Student: I'd like to understand the surface of the bacterial ribosomal protein bL17 that one nanobody covers. The target's sequence is MEHHKKFRKFGRTADYRKAFVWNLTRSLLLHGRIKTTATRAKEIRSFAEKMITRAKRDTLANRRLMLEKFDAKTVKKLFSEIAPLYKERPGGYTRILKWGNRKNDAAAVSIIELVK
The nanobody we start from is QVQLVESGGGSVQAGGSLRLSCAASGKTFSILAMGWFRQAPGKEREGVAALSLAIEETYYADSVKGRFTVSLDNAKNTVYLQMNSLKPEDTALYYCAAASLYISDYFRPKKYNYWGQGTQVTVSA

The two are predicted to dock like this:
Amino acid sequence: MEHHKKFRKFGRTADYRKAFVWNLTRSLLLHGRIKTTATRAKEIRSFAEKMITRAKRDTLANRRLMLEKFDAKTVKKLFSEIAPLYKERPGGYTRILKWGNRKNDAAAVSIIELVK
Amino acid sequence: QVQLVESGGGSVQAGGSLRLSCAASGKTFSILAMGWFRQAPGKEREGVAALSLAIEETYYADSVKGRFTVSLDNAKNTVYLQMNSLKPEDTALYYCAAASLYISDYFRPKKYNYWGQGTQVTVSA
């Protein structure tokens, strides 16, 4: 007989969930690689690739726009380290790798990482 | 930006139960992991239980597996540590901690950037 331990996420609003996905996106940009649910990895991919595409145009206006969403450390890394790696690539800056399933409910877990 | 307040500590006889609470306030959307740590007199702070909000999984130190359960109440922004079958060696000051950056080492205190003040648990023989 199998017991599934499930915990609930903080917050229940759409605003909370959006902010949480932004925070995971920040973690991807800072660390280059994170583990999360497969569903969240897809959401993070969309956000991260849009941010990288915009950051390829390194202007004061674009840096200010990103500072509304991220801290200074993340913005500096995005513009100075990450975006230059993809200057000649039109997209596809991330990849999602299957990691496995959670033990409690078998939900899919994935790794999302920046492509070299 | 995040404040953590523990409660629920106290004295109990061996074999008893306690439930610790950790109320989170402020920018709780920034929390990616929560941990429970404990420190007995003269010992280093050690990890007891943790939860990852990024993959929604829980982790336990071997010494507490099967006796302690961590859970989260979203409505109250509160993390609980249910402690059953308590032993005298569980006596310690218990801390709640939160990490605002992604971590994969849940029992390393340096990975956590927000800490509560602690709540005392005393288990008598």
Which part of the target does it sit on?

Tutor: It sits on a patch built from helix residues such as Tyr16, Phe20, Asn23, Arg26 and Arg40, the strand from Arg33 to Thr37, and loop residues near Phe10. So the patch offers greasy and aromatic side chains, several positive charges and exposed strand backbone. In the binder, the first loop (Ser30, Leu32) faces the helix, the second (Leu53 to Glu57) lies by the strand and Arg40, and the third (Ser100, Tyr102) reaches Arg26, Ser27 and Lys35. Residues are numbered sequentially along each chain. Everything here, structures and outcomes alike, is computed; no assay stands behind it.

Student: Take the second loop first. What does Ile55Leu do to complex formation with the target?

Tutor: Complex formation is predicted to be disfavoured, so the template stays as it was. The binder's Ile55 rests against the target's Lys35 and Thr36, and its backbone hydrogen-bonds to Arg102. Leu55 keeps all of that and adds Val109. The contacts therefore don't explain the loss; the two side chains are equally greasy and differ only in shape.

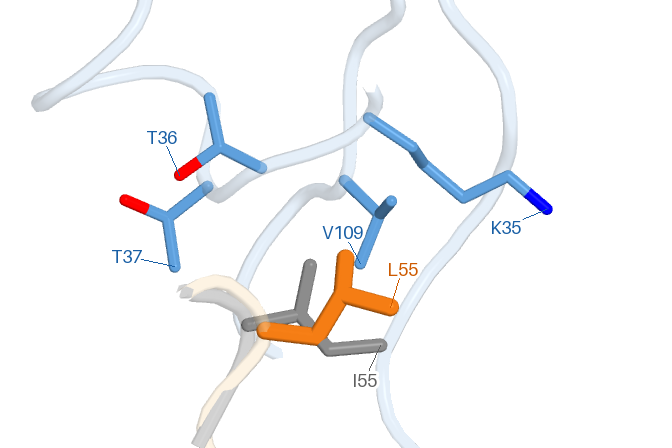
Ile55Leu in close-up, with the old side chain gray, the new one orange and target residues Lys35, Thr36, Thr37 and Val109 blue. These views use one predicted model apiece and draw its polar contacts as dashes; the discussion ignores those that don't recur across predictions.

Student: Next door in the same loop, what's the likely effect of Ala54Leu?

Tutor: Likely a large loss in binding, and the template is unchanged. Ala54 offers a backbone hydrogen bond to the target's Thr36. With Leu54, the model finds no placement it can trust. A probable reason is size: a much bulkier side chain may not fit where the loop runs close to the strand.

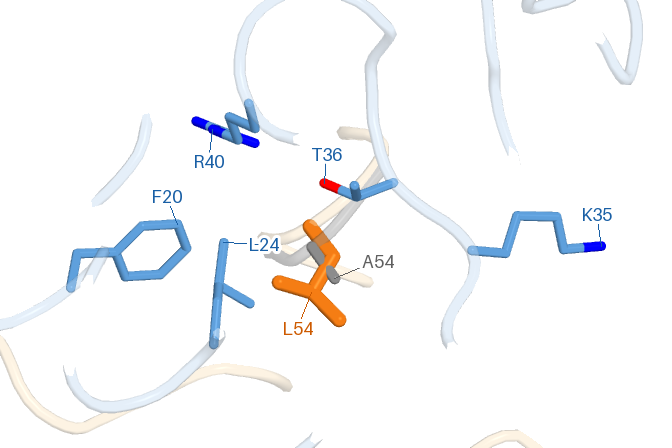
Close-up of Ala54Leu with target residues Phe20, Leu24, Lys35, Thr36 and Arg40.

Student: Now a double mutation in that loop, Ser52Trp + Ile55Glu. Would binding to the target get stronger?

Tutor: No, it would weaken instead, and by a wide margin according to the prediction. We keep the template. Ser52 only grazes the target's Phe7, while Ile55 has the Lys35, Thr36 and Arg102 contacts we met earlier. Neither new side chain is placed reliably. A Glu near Lys35 sounds attractive on charge alone, but the two changes came together, so we can't say which one does the harm.

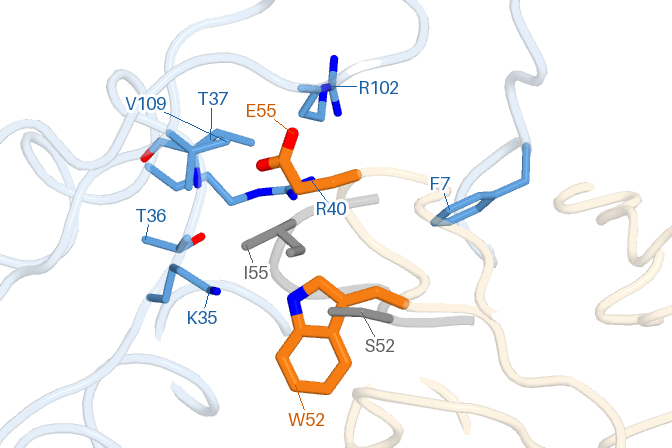
Ser52Trp + Ile55Glu laid onto the earlier design's pose, with target residues Phe7, Lys35, Thr36, Thr37, Arg40, Arg102 and Val109.

Student: How would you describe the impact of Glu56Ser on binding?

Tutor: Negative, most likely, so Glu56 stays in the template. It forms salt bridges with the target's Arg40 and Arg102 and lies against Phe7 and Lys9. Ser56 has no dependable modelled position. Serine is polar but uncharged, so it can't replace those salt bridges, which probably accounts for the drop.

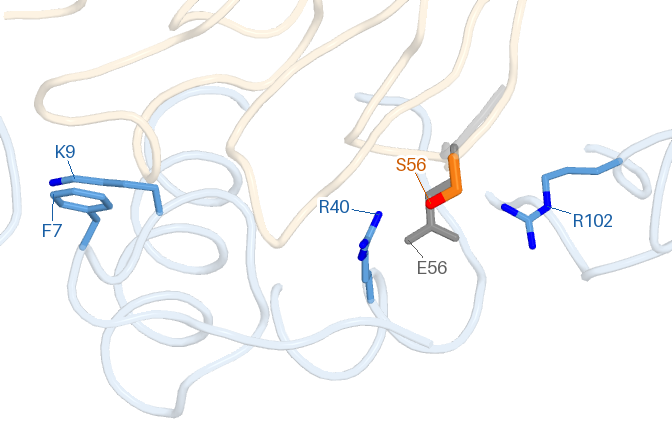
Close-up of Glu56Ser with target residues Phe7, Lys9, Arg40 and Arg102.

Student: Here is a pair that spans two loops, Ser52Trp + Tyr102Leu. How does that binder compare with the template?

Tutor: It is predicted to bind far worse than the reference, which remains our template. Tyr102, in the third loop, packs against the target's Ile34 and Lys35, its side chain hydrogen-bonds to the backbone of Lys35, and its own backbone bonds to Ser27. Leucine has no hydroxyl, so that side-chain hydrogen bond can't form. Still, Trp52 is present too, and neither residue gets a trustworthy pose, so the blame can't be divided.

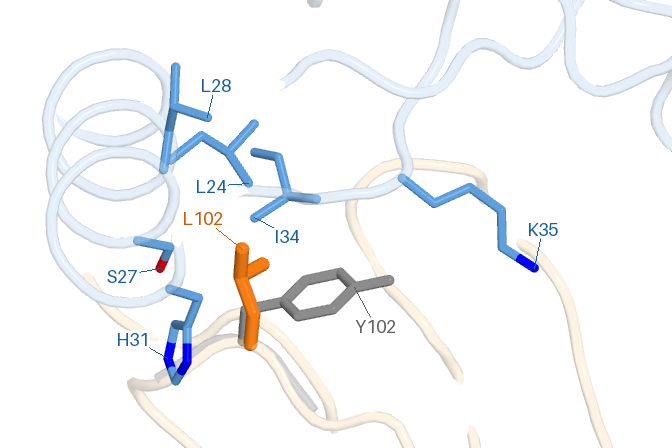
Tyr102Leu laid onto the earlier design's pose, with target residues Leu24, Ser27, Leu28, His31, Ile34 and Lys35.

Student: I'd be much obliged if you could tell me whether Ile31Phe + Ser52Leu improves the affinity of this binder.

Tutor: No, affinity is predicted to drop, and the template holds. Ile31, in the first loop, packs against the target's Phe10, and Ser52 still does little more than graze Phe7. The model is unsure where either replacement goes. Both mutations add bulk, but nothing here separates their effects.

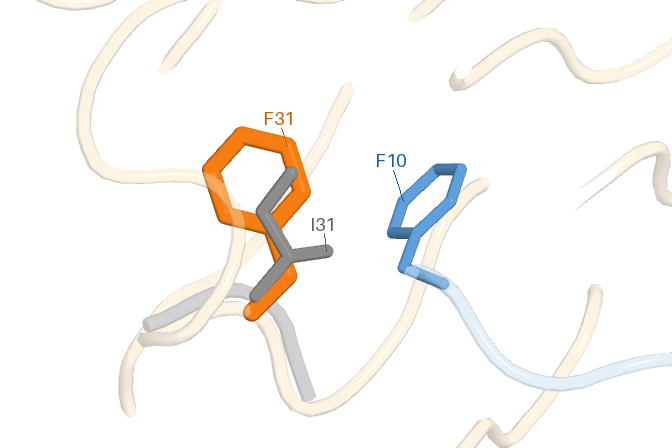
Ile31Phe laid onto the earlier design's pose, with target residue Phe10.

Student: Over to the third loop. What is predicted for complex formation with Leu101Asp?

Tutor: Complex formation is predicted to be favoured, and Asp101 joins the template. Leu101 makes only slight contact with the target's Arg26, Ser27, Leu30 and His31. Asp101 forms a salt bridge with Arg26, and it both packs against and hydrogen-bonds to His31. The likely reason is charge: an acid suits a spot beside an arginine better than a greasy side chain does.

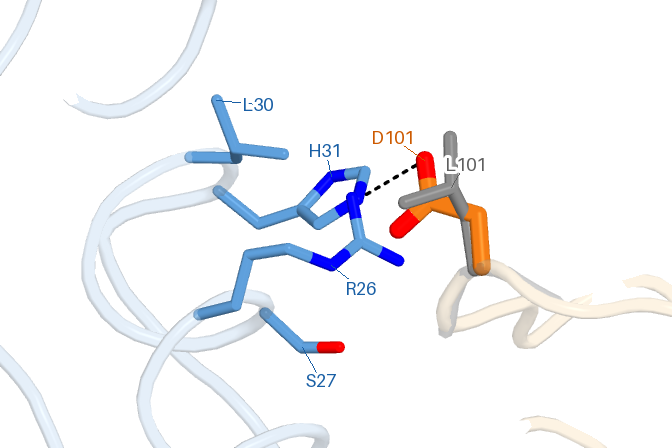
Close-up of Leu101Asp with target residues Arg26, Ser27, Leu30 and His31.

Student: With Asp101 in place, what's the likely effect of Ser100Gly, one residue earlier?

Tutor: Likely no real change, so the template keeps Ser100. Its contact is a backbone hydrogen bond to the target's Arg26, and with Gly100 that fades to a light touch. Since the prediction hardly moves, that bond probably contributes little, and the serine side chain wasn't making a listed contact anyway.

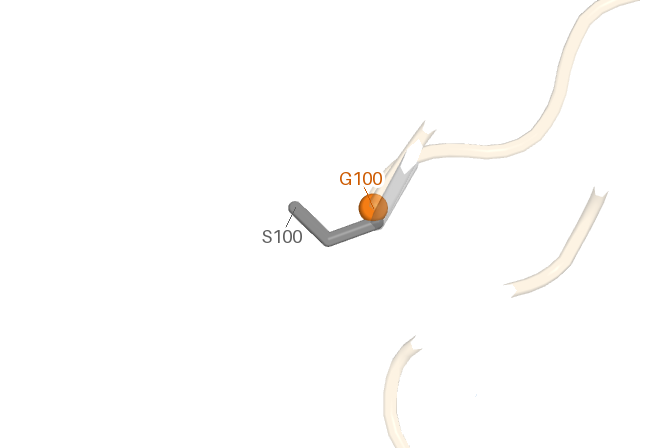
Close-up of Ser100Gly, with no target residue near enough to be drawn.

Student: Back to the first loop. If the binder carried Ile31Tyr, would it bind more strongly?

Tutor: No, it is expected to weaken a great deal, and the template keeps Ile31. In the current template, Ile31 only skims the target's Phe20 and Asn23, so there is little contact to lose. Tyr31 isn't placed with confidence, and the contacts give no clear reason for so large a fall.

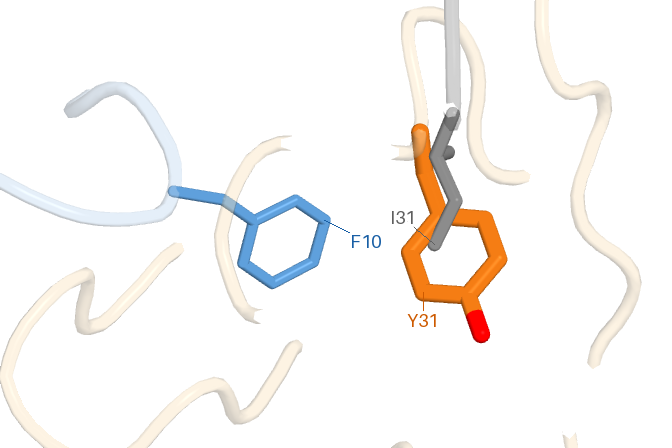
Ile31Tyr laid onto the earlier design's pose, with target residue Phe10.

Student: Position 54 again, this time with a small polar residue. How would you describe the impact of Ala54Ser?

Tutor: Negligible, most likely, and Ala54 stays. Its backbone hydrogen bonds to the target's Thr36 and Arg40 persist with Ser54. The serine side chain adds one to the backbone of Lys35, and a further backbone bond to Thr37 appears. The extra bonds bring no predicted gain, but a side chain this small seems to be tolerated where leucine was not.

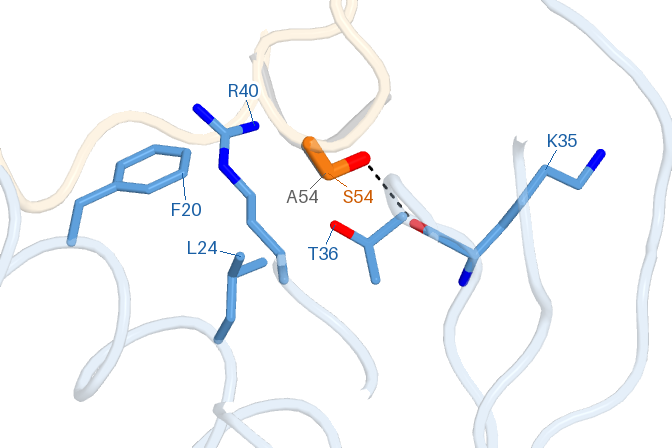
Close-up of Ala54Ser with target residues Phe20, Leu24, Lys35, Thr36 and Arg40.

Student: And position 56 with a greasy residue? Following Glu56Leu, how does the binder compare with the template?

Tutor: It binds far worse than the reference, by prediction, and Glu56 remains. The glutamate bridges the target's Arg40 and Arg102, whereas Leu56 has no pose worth relying on. Like serine, leucine carries no charge to pair with those arginines, which is the likely problem.

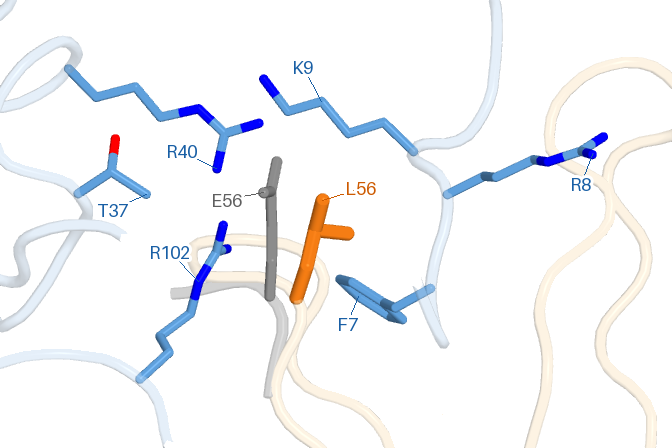
Glu56Leu laid onto the earlier design's pose, with target residues Phe7, Arg8, Lys9, Thr37, Arg40 and Arg102.

Student: Could you tell me whether Ile55Ala improves affinity for the target?

Tutor: Yes, affinity is predicted to improve, and Ala55 enters the template alongside Asp101. Ile55 had been touching the target's Lys35 and Thr36, with a backbone hydrogen bond to Arg102; Ala55 keeps only Lys35. Elsewhere, the binder's Glu57 gains a salt bridge with Lys35 and packs on Val109, Tyr102 now packs on His31, and Ser100 loses its bond to Arg26. Perhaps the smaller side chain leaves Glu57 more room to reach Lys35.

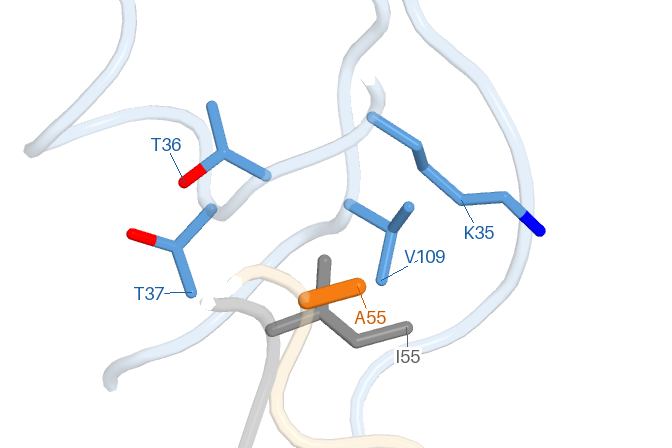
Close-up of Ile55Ala with target residues Lys35, Thr36, Thr37 and Val109.

Student: Thr58 sits just past Glu57. What does Thr58Glu do to complex formation?

Tutor: It is predicted to leave complex formation unaffected, so Thr58 stays. Neither Thr58 nor Glu58 holds a lasting contact with the target. An added negative charge probably needs a partner within reach to count, and here none is engaged.

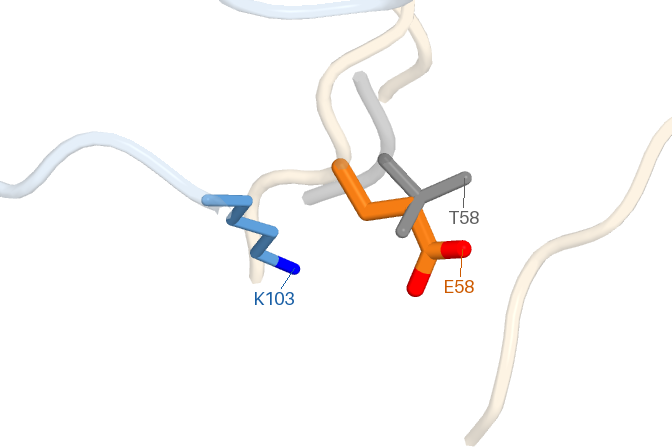
Close-up of Thr58Glu with target residue Lys103.

Student: What's the likely effect of an acid in the first loop, Ser30Asp?

Tutor: Likely a large loss in binding, and Ser30 stays in the template. Its backbone hydrogen-bonds to the target's Asn23, but the model can't settle where Asp30 belongs. One possible reason is that the neighbouring Ala19 and Asn23 offer no positive charge to pair with the acid.

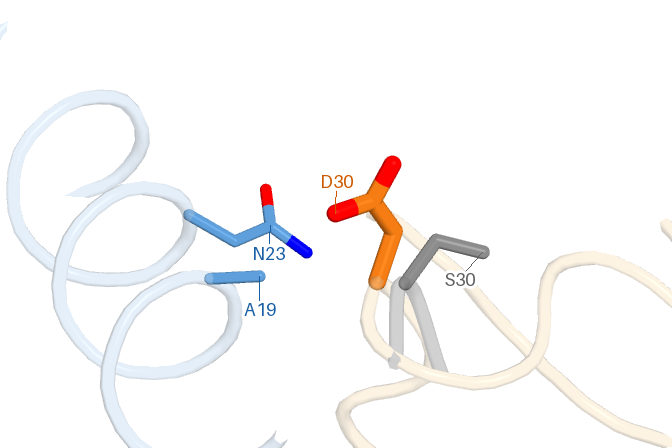
Ser30Asp laid onto the earlier design's pose, with target residues Ala19 and Asn23.

Student: Gly26 is at the start of that loop. Would Gly26Ala make binding stronger?

Tutor: No, it would weaken markedly, the prediction says, so the glycine is kept. Gly26 has no steady contact with the target, and Ala26 gets no reliable pose, so the contacts don't explain the result. Glycine is unusually flexible, so the loop's own shape may be what suffers.

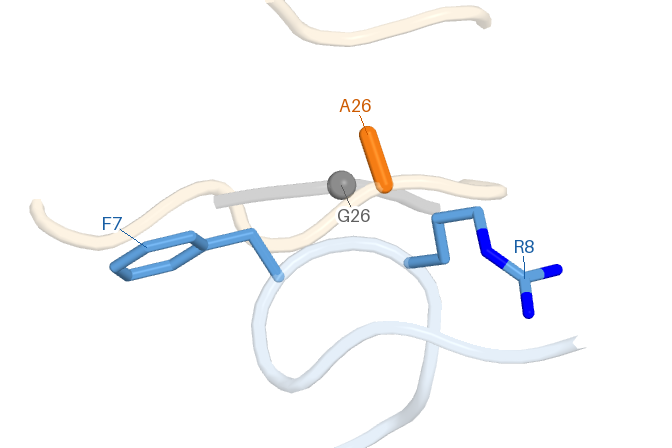
Gly26Ala laid onto the earlier design's pose, with target residues Phe7 and Arg8.

Student: One more pair, Ile31Tyr + Ser104Glu, from the first and third loops. What is its impact?

Tutor: Positive, most likely, and both mutations enter the template. The direct contacts are modest: Ile31 brushed the target's Phe20, and Tyr31 brushes Tyr16 and Phe20. Ser104 touched nothing steadily, and Glu104 lightly meets Lys35. Ser100 gains a backbone hydrogen bond to Asn23, while Phe29 no longer packs on Ala19, nor Asn77 on Phe10. Glu104 does put a negative charge near a positive one, but its contact is slight. Tyr31 alone did badly in an earlier template that still had Ile55, and Glu104 was never tried alone, so the credit stays with the pair.

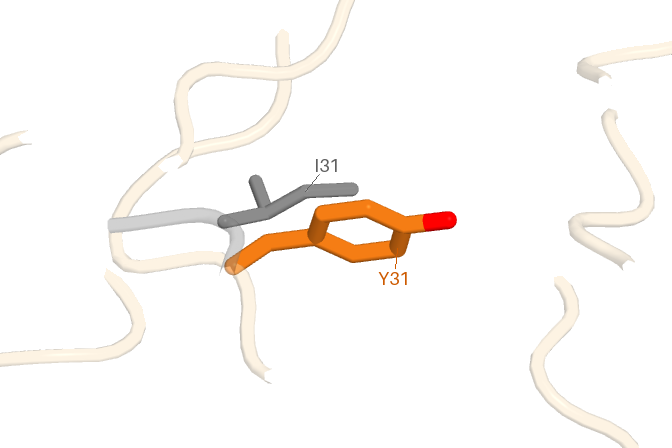
Close-up of Ile31Tyr, with no target residue near enough to be drawn.

Student: So which design comes out best overall?

Tutor: The last template, carrying Ile31Tyr, Ile55Ala, Leu101Asp and Ser104Glu. It is predicted to bind far better than the starting nanobody, and its modelled interface is confident. Its sequence is QVQLVESGGGSVQAGGSLRLSCAASGKTFSYLAMGWFRQAPGKEREGVAALSLAAEETYYADSVKGRFTVSLDNAKNTVYLQMNSLKPEDTALYYCAAASDYIEDYFRPKKYNYWGQGTQVTVSA

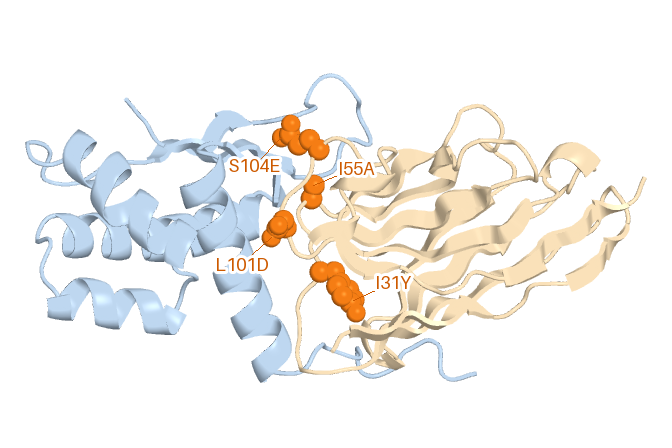
The whole final complex, with the target pale blue, the binder pale orange and the side chains that differ from the start shown as orange spheres.

Student: What, then, does this target want from a binder?

Tutor: The predictions favor acids placed where they meet the target's positive charges. Glu56 pairs with Arg40, and both uncharged replacements were predicted to hurt. Asp101 pairs with Arg26, and Glu57 with Lys35. Position isn't a detail, though: Glu58 found no partner and changed nothing, and Asp30 was predicted to be very harmful.

Near the strand, the predictions favor small side chains. Position 54 accepts alanine or serine but not leucine, while its backbone bonds to Thr36 and Thr37. At 55, alanine did better than isoleucine, and leucine did worse.

Aromatic and greasy contacts matter as well. In the final model, Tyr102 packs on Ser27, His31, Ile34 and Lys35 and bonds to the Lys35 backbone, so keeping it looks sensible, though its only replacement came together with Trp52. Leu32 and Leu53 meet the greasy face around Phe20, but neither was varied.

Some cautions remain. Gly26 is best left alone. Bulky residues at 52 appeared only in losing pairs, so they are suspect rather than condemned. Tyr31 is worth considering only with its surroundings in mind, since its predicted effect went from harmful alone to favourable alongside Glu104, in a template that had also gained Ala55.